Substitutions in a minibinder against an Agenet domain-containing protein

The target was an Agenet domain-containing protein from Myrtoideae, possibly a single domain of it.

Target sequence: MRFLPGQEVEIASKEEGLIGSYYVATIVKYIQNEFYLVQYKELLREDESGPLTEVIRGEDIRPTPPAKSLPTAAGFAMLDRVDALYNDGWWTGRITGKEGSTYIVHFENSGERLAFLDSDLRMHLEWINSNWIATTRRRTLLPQKQNID

Starting minibinder sequence: SPRMSEAEKQALREMLQEKLDAAGDDSSRQQEVLLEALARFPDNPDADEIVPEVLEQFRERRRNAAQRQ

Predicted starting complex, target first:
């Protein structure tokens, strides 16, 4: 699949300590051999002279997640995998609590637990072979009594 | 965009190899190297081929070195 110039996308960070995050960017152009030039929406150059631009391999690029990832009136359940909007990036974690109108999200990579409004959350979806795949917490983790594959 | 001669292509590869090796694991420095080359040869099909080629070779060498340790 090829992304087109001007298309809004998300970039999976490869930086140590930032793994599990996605940052919104726009495709500037296709270069060659599955590489793209992208410009980030929120991230700036180190000298803050303008938006950060990078050469990124296509495997680290995904489309904008579909509307089904957005919160619903039913809200989020315990242990749902979610992405939380934090420091201009979407960070993957799990719901571990609810306090008033906010959800507590636990981030495995940092060990942090932070509070978020539902408007700063979305269901985590994975982009695999050009398909959006929802994680189900029961399918591969259900025990024990029958052979569940 | 004018096509590059084989000598010019090889000079670009060697320059990129040298600068990427000097950048090491510094991702920001690696990106500066790539962006400088693309800016020097804007919309150039030869540079568009060489830049990702050298980057992938650089990354493969580093993966192979780490795997052997």
């Amino acid at each position: 699949m090829r992304f087109l110039p001007g298309q809004e996308v998300e970039i999976a960070s490869k930086e140590e300590g930032l793994i599990g995050s996605y940052y919104v960017a726009t495709i500037v152009k296709y270069i060659q051999n599955e590489f793209y030039l992208v410009q980030y929406k929120e991230l700036l150059r180190e000298d803050e002279s303008g938006p950060l631009t990078e050469v990124i391999r296509g495997e680290d690029i995904r489309p904008t997640p579909p509307a089904k990832s957005l919160p619903t009136a039913a809200g989020f359940a315990m242990l749902d995998r979610v992405d939380a909007l934090y420091n201009d990036g979407w960070w993957t974690g799990r719901i571990t609590g609810k306090e008033g109108s906010t959800y507590i999200v636990h981030f495995e990579n940092s060990g942090e637990r932070l509070a978020f409004l539902d408007s700063d959350l979305r269901m985590h979806l994975e982009w695999i072979n050009s398909n959006w795949i929802a994680t189900t917490r029961r399918r591969t983790l259900l025990p024990q009594k029958q052979n569940i594959d | 965009s004018p096509r590059m001669s084989e000598a010019e292509k090889q000079a670009l590869r060697e320059m990129l190899q040298e600068k990427l090796d000097a950048a090491g694991d510094d991702s920001s420095r690696q990106q500066e190297v790539l962006l400088e080359a693309l800016a020097r040869f804007p919309d150039n099909p030869d540079a568009d081929e060489i830049v990702p080629e050298v980057l992938e070779q650089f990354r493969e060498r580093r993966r192979n070195a780490a795997q052997r340790q």

All structures and binding effects described here were predicted by computation, and none was measured in a laboratory.

The first mutant was D43Y/E49L. In the starting binder, Asp43 formed a salt bridge with target Lys29, while Glu49 lay against target Gln32 and hydrogen-bonded to it through the backbone. Compared with the start, the pair produced looser predicted binding and was dropped. The mutant could not be placed reliably on the target. Both substitutions replaced an acid with a largely hydrophobic side chain next to a polar partner, so either could have been responsible.

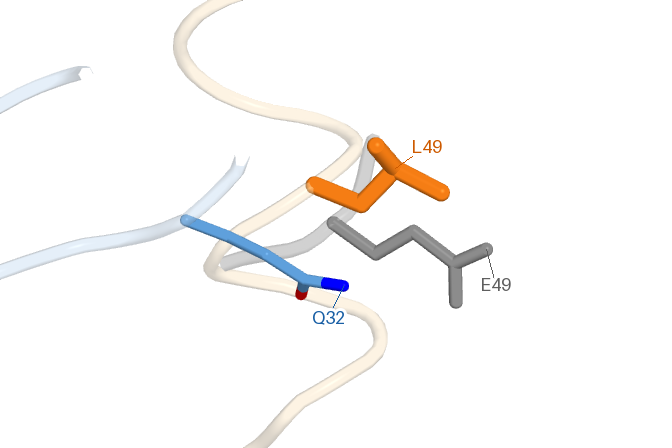
E49L beside target Gln32, with the old side chain in gray, the new one in orange and the target in blue. Only one of the repeated predictions is pictured each time, with dashes for its possible hydrogen bonds; the text goes by what most predictions agree on, which may be fewer bonds.

P52A changed a proline in the binder's third helix that rested on target Ile31 and Phe35. Against the starting design, this mutant won on predicted affinity and became the best design so far. Ala52 sat against target Gln32 and Asn33 instead. Binder Arg59 gained contact with Phe35 as binder Glu56 lost it, and the Asp43 salt bridge disappeared. Proline lacks the backbone NH that a helix uses for hydrogen bonding, so alanine may have let this helix settle more comfortably.

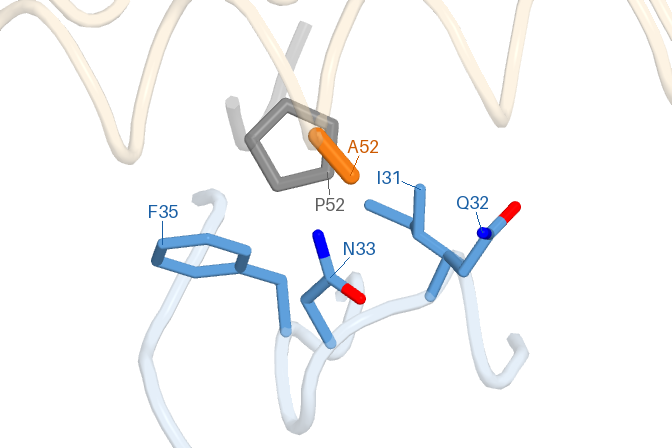
P52A with target Ile31, Gln32, Asn33 and Phe35.

In D48Q/R59E, both substitutions fell in that same helix. Binder Asp48 had paired with target Lys29 and touched Ile31. Binder Arg59 had lain against target Phe35 and the similarly charged Arg57, and formed a salt bridge with the target's Glu59. The mutant was likely a far poorer binder than the best design so far, and no dependable complex emerged. Neutralizing one charge and reversing the other would have removed both salt bridges, although their separate costs could not be told apart.

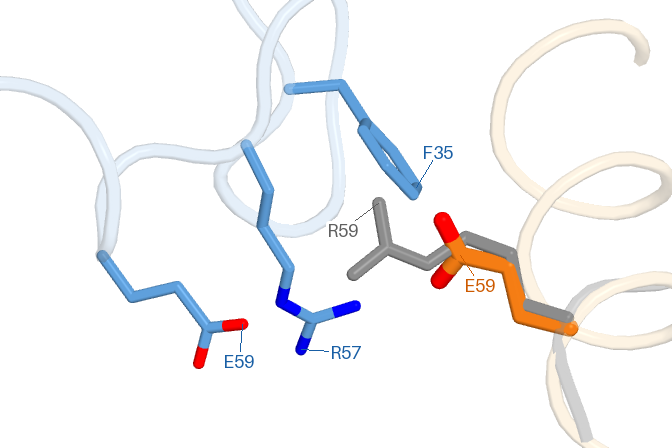
R59E laid onto the earlier design's pose, with target Phe35, Arg57 and Glu59.

S27H/E53D altered two binder residues at the margins of the interface: Ser27, in the second helix, only grazed target Glu15, and Glu53, in the third, only grazed target Asn33. The pair was predicted to be beneficial for binding and was carried forward with P52A. His27 leaned on Glu15 and hydrogen-bonded to both it and target Glu54, while Asp53 remained marginal. Histidine's longer reach toward these acids offered a plausible explanation, but neither substitution was tested alone.

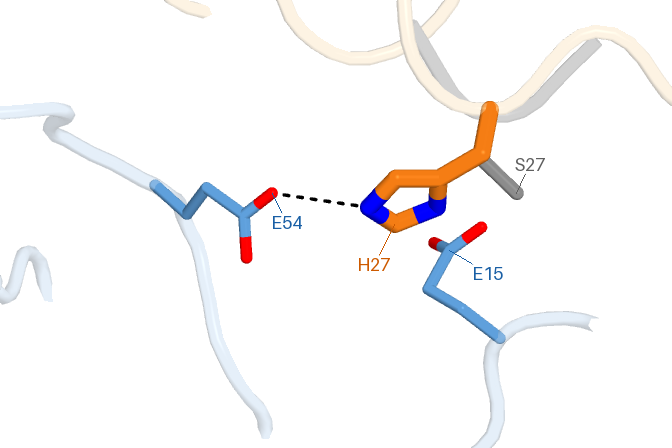
S27H with target Glu15 and Glu54.

Q31K replaced a glutamine in the binder's second helix that lay along target Glu54 and hydrogen-bonded to the backbone of Val55. Due to this substitution, the modelled interaction was severely undermined, and the mutant was set aside. Its position on the target was uncertain. A lysine near a glutamate might look attractive, but the exposed backbone of a strand probably required the particular hydrogen-bonding geometry of the glutamine amide.

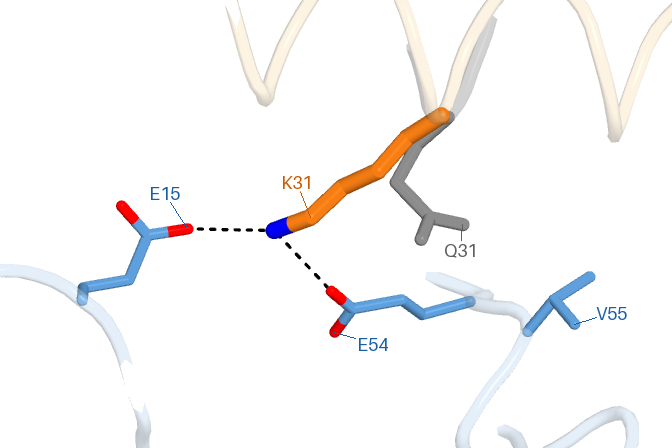
Q31K with target Glu15, Glu54 and Val55.

L55Q changed the leucine in the binder's third helix that rested against target Phe35. Predicted binding strength seemed far lower than for the best design so far, and no convincing binding arrangement was found. Leucine can cover an aromatic ring without burying polar atoms, whereas glutamine must give up water to do so. This site therefore appeared to depend on hydrophobic contact.

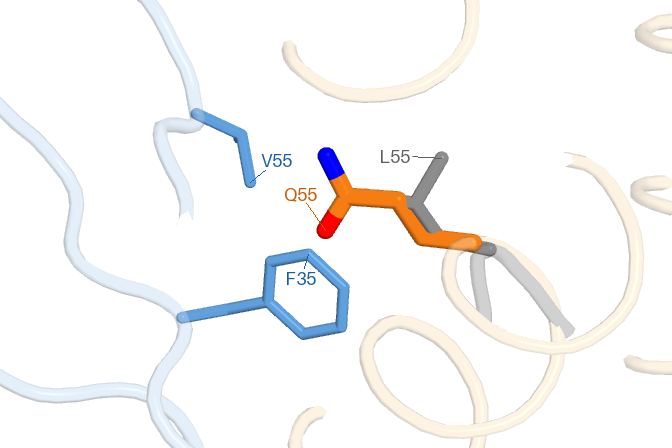
L55Q laid onto the earlier design's pose, with target Phe35 and Val55.

Q31L/R59Q combined a change at binder Gln31, the partner of target Glu54 and the Val55 backbone, with one at binder Arg59, which touched target Phe35. Compared with the best design so far, it produced much looser predicted binding. Leu31 still met Glu54 but could not make the backbone hydrogen bond. Gln59 stayed on Phe35 and hydrogen-bonded to target Arg57. Elsewhere, binder His27 lost its bond to Glu54, binder Leu35 left target Thr53, and binder Arg63 came near the like charge of Arg57. The missing backbone bond was a reasonable suspect, though R59Q may have contributed.

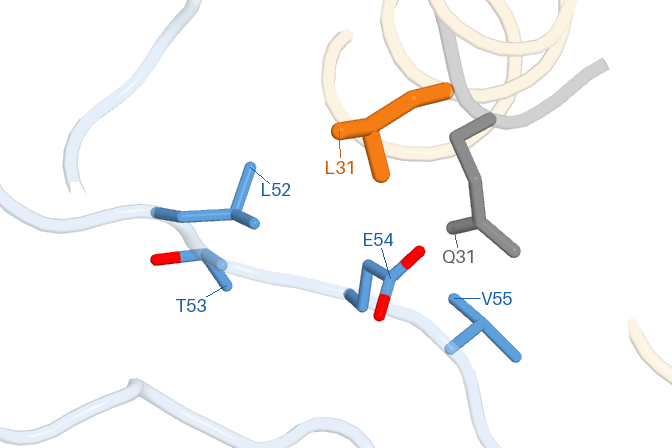
Q31L with target Leu52, Thr53, Glu54 and Val55.

L34M/E49T involved binder Leu34, which sat on target Val55, and binder Glu49, which sat on target Gln32. Against the best design so far, the mutant lost on predicted affinity and was not kept. Met34 preserved the Val55 contact, and Thr49 stayed against Gln32 and even added a hydrogen bond to it. These contacts did not explain the decline.

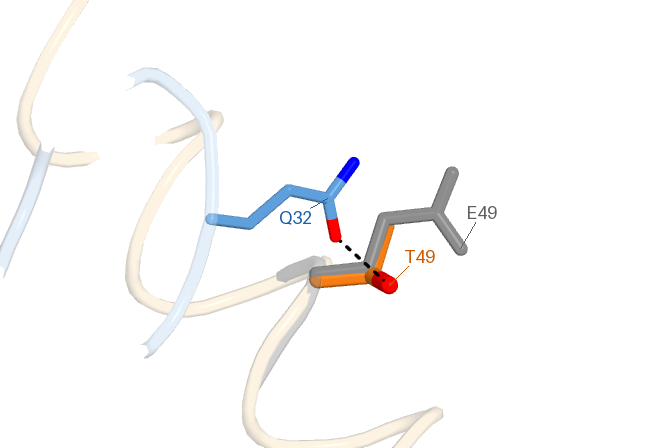
E49T beside target Gln32.

H27R/D48Y replaced binder His27, hydrogen-bonded to target Glu15 and Glu54, and binder Asp48, which paired with target Lys29 and touched Ile31. The result was likely a much poorer binder than the best design so far. Arg27 formed a salt bridge with Glu15 but made no bond to Glu54. Tyr48 kept the Ile31 contact and offered Lys29 only a hydrogen bond. Binder Asp43 regained its salt bridge with Lys29, and binder Arg59 moved against target Arg57. The new charge pairs apparently could not make up for what one or both original residues had provided.

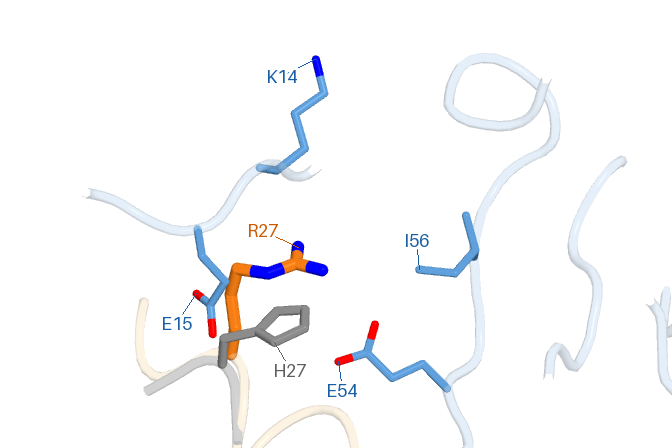
H27R with target Lys14, Glu15, Glu54 and Ile56.

H27S/D48Q revisited the same binder positions, the histidine that linked target Glu15 and Glu54 and the aspartate beside target Lys29 and Ile31. It was predicted to be strongly detrimental to binding, and no trustworthy complex was obtained. Earlier designs had docked with serine at position 27, which cast more suspicion on D48Q. Every mutant lacking Asp48 had fared badly, though each carried a second substitution.

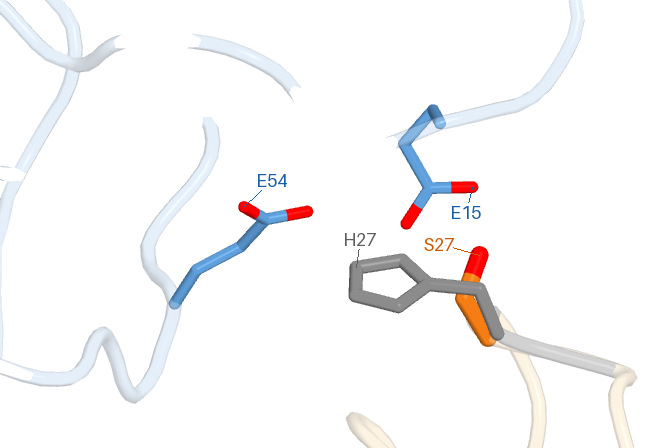
H27S laid onto the earlier design's pose, with target Glu15 and Glu54.

Q31E swapped the amide of binder Gln31, which lay on target Glu54 and bonded to the Val55 backbone, for a carboxylate of nearly the same shape. The predicted interaction was badly undermined, leaving the binder without a well-defined placement. Glutamate cannot normally donate a hydrogen bond, and it would also have brought negative charge close to Glu54. Since lysine had fared just as poorly, loss of the amide was the simplest shared explanation.

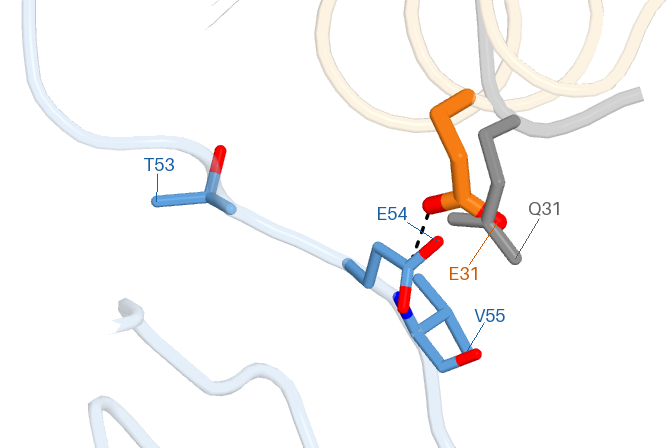
Q31E with target Thr53, Glu54 and Val55.

Q31L/E49S replaced binder Gln31, with its contacts to target Glu54 and Val55, together with binder Glu49, the neighbor of target Gln32. Binding strength seemed far lower in the prediction than for the best design so far, and the docking was unreliable. This again fitted a need for glutamine at position 31, although the contribution of Ser49 was unknown.

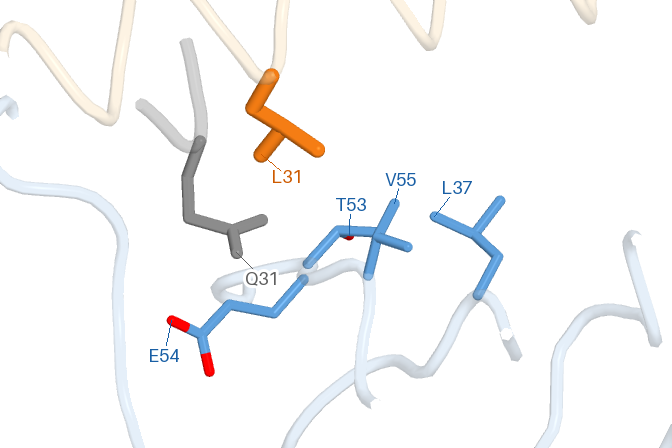
Q31L with target Leu37, Thr53, Glu54 and Val55.

A52T enlarged the binder alanine that nestled against target Gln32 and Asn33. Compared with the best design so far, it produced looser predicted binding, so alanine stayed. Thr52 kept both neighbors, reached target Ile31 and Phe35, and hydrogen-bonded to Asn33, while binder Leu38 also met Ile31. However, the binder lost the Asp48 salt bridge to Lys29, a Glu56 hydrogen bond to Asn33 and the Arg59 contact with Phe35. Like proline, threonine is bulkier and less suited to a helix than alanine, and its local gains may have come from shifting the helix at its neighbors' expense.

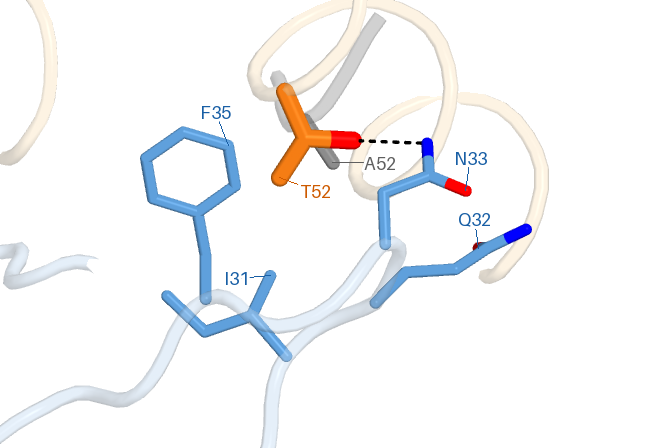
A52T with target Ile31, Gln32, Asn33 and Phe35.

L35M/L38Q changed two leucines in the binder's second helix. Leu35 had touched target Thr53, and Leu38 had only brushed target Ile31, Leu37 and Val55. The mutant roughly tied with the best design so far on predicted affinity and was not adopted. Met35 spread across target Leu37, Thr53 and Glu54, while Gln38 remained peripheral. Binder Ser28 gained a hydrogen bond to target Glu15, Asp43 paired with Lys29, and Arg59 met Arg57. The added contacts brought no net benefit, perhaps because methionine's flexibility or the loss of Leu38 offset them.

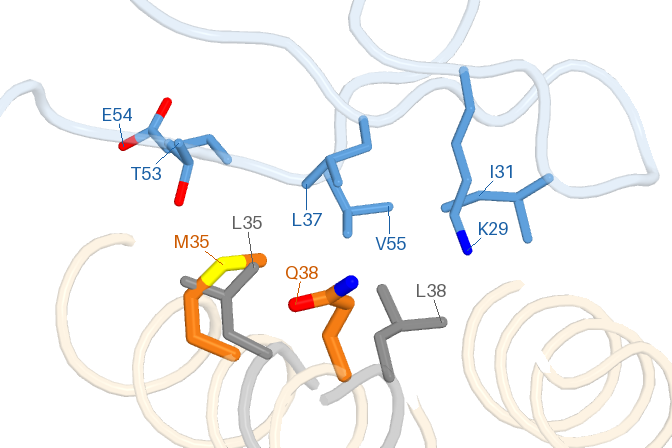
L35M/L38Q with target Lys29, Ile31, Leu37, Thr53, Glu54 and Val55.

L35I exchanged the binder leucine on target Thr53 for its isomer. It was likely a better binder than the best design so far and was carried forward. Ile35 touched both Thr53 and Glu54, and binder Arg59 moved against target Arg57 and near the similarly charged Lys14. Isoleucine branches closer to the backbone, which may have given a snugger fit against this strand.

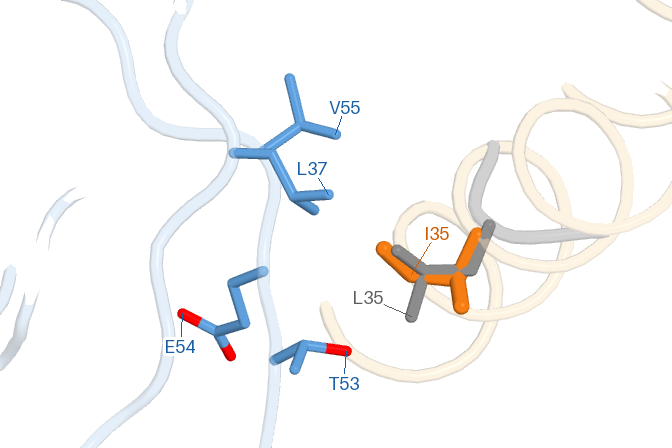
L35I with target Leu37, Thr53, Glu54 and Val55.

S28R put an arginine in place of a binder serine that had no consistent contact with the target. It was predicted to be about neutral for binding and was not retained. Arg28 formed a salt bridge with target Glu15, while binder Arg59 drew away from Lys14 and Arg57. A salt bridge at the edge of an interface competes with water, which may explain why this one added little.

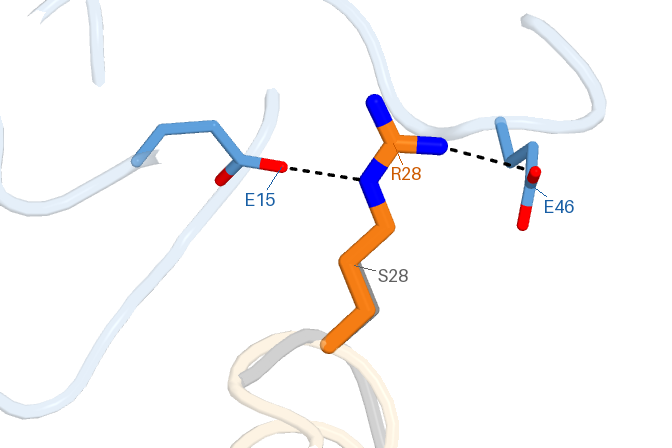
S28R with target Glu15 and Glu46.

The best design overall carried S27H/L35I/P52A/E53D. It was predicted to bind far better than the starting design, and its interface was modelled with confidence.

Final minibinder sequence: SPRMSEAEKQALREMLQEKLDAAGDDHSRQQEVLIEALARFPDNPDADEIVADVLEQFRERRRNAAQRQ

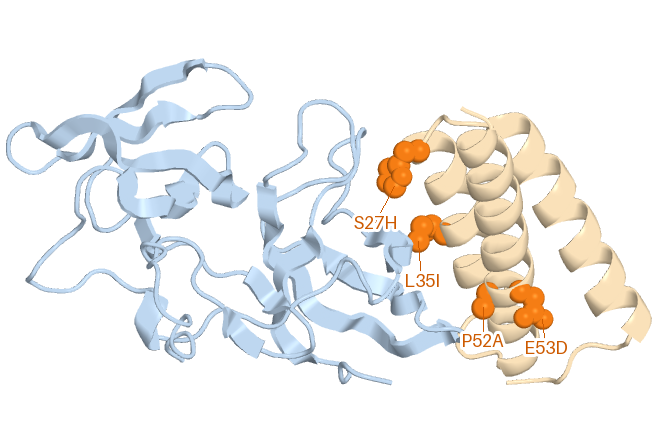
The final complex, with the target in pale blue, the binder in pale orange and side chains that differ from the start as orange spheres.

The predictions favored a binder that engaged the target with two helices. On the second helix, the clearest requirement was Gln31, whose amide bonded to the backbone of target Val55. Around it, the favored residues were leucine at 34 on Val55, isoleucine at 35 on Thr53 and Glu54, and histidine at 27 between Glu15 and Glu54, though His27 arrived together with Asp53.

On the third helix, the predictions favored hydrophobic Leu55 on target Phe35 and a small, helix-friendly alanine at 52 beside Gln32 and Asn33. The final binder also paired Asp48 with target Lys29, Glu56 with Arg57 and Arg59 with Glu59, laid Glu49 against Gln32, and hydrogen-bonded Asp53 to Asn33. Keeping Asp48, Glu49 and Arg59 looked prudent, although they were only ever replaced in double mutants. The changes to avoid were lysine, glutamate or leucine at 31, a polar residue at 55 and added bulk at 52. Extra contacts alone did not reliably improve predicted binding, particularly when they displaced those already holding the helices in place.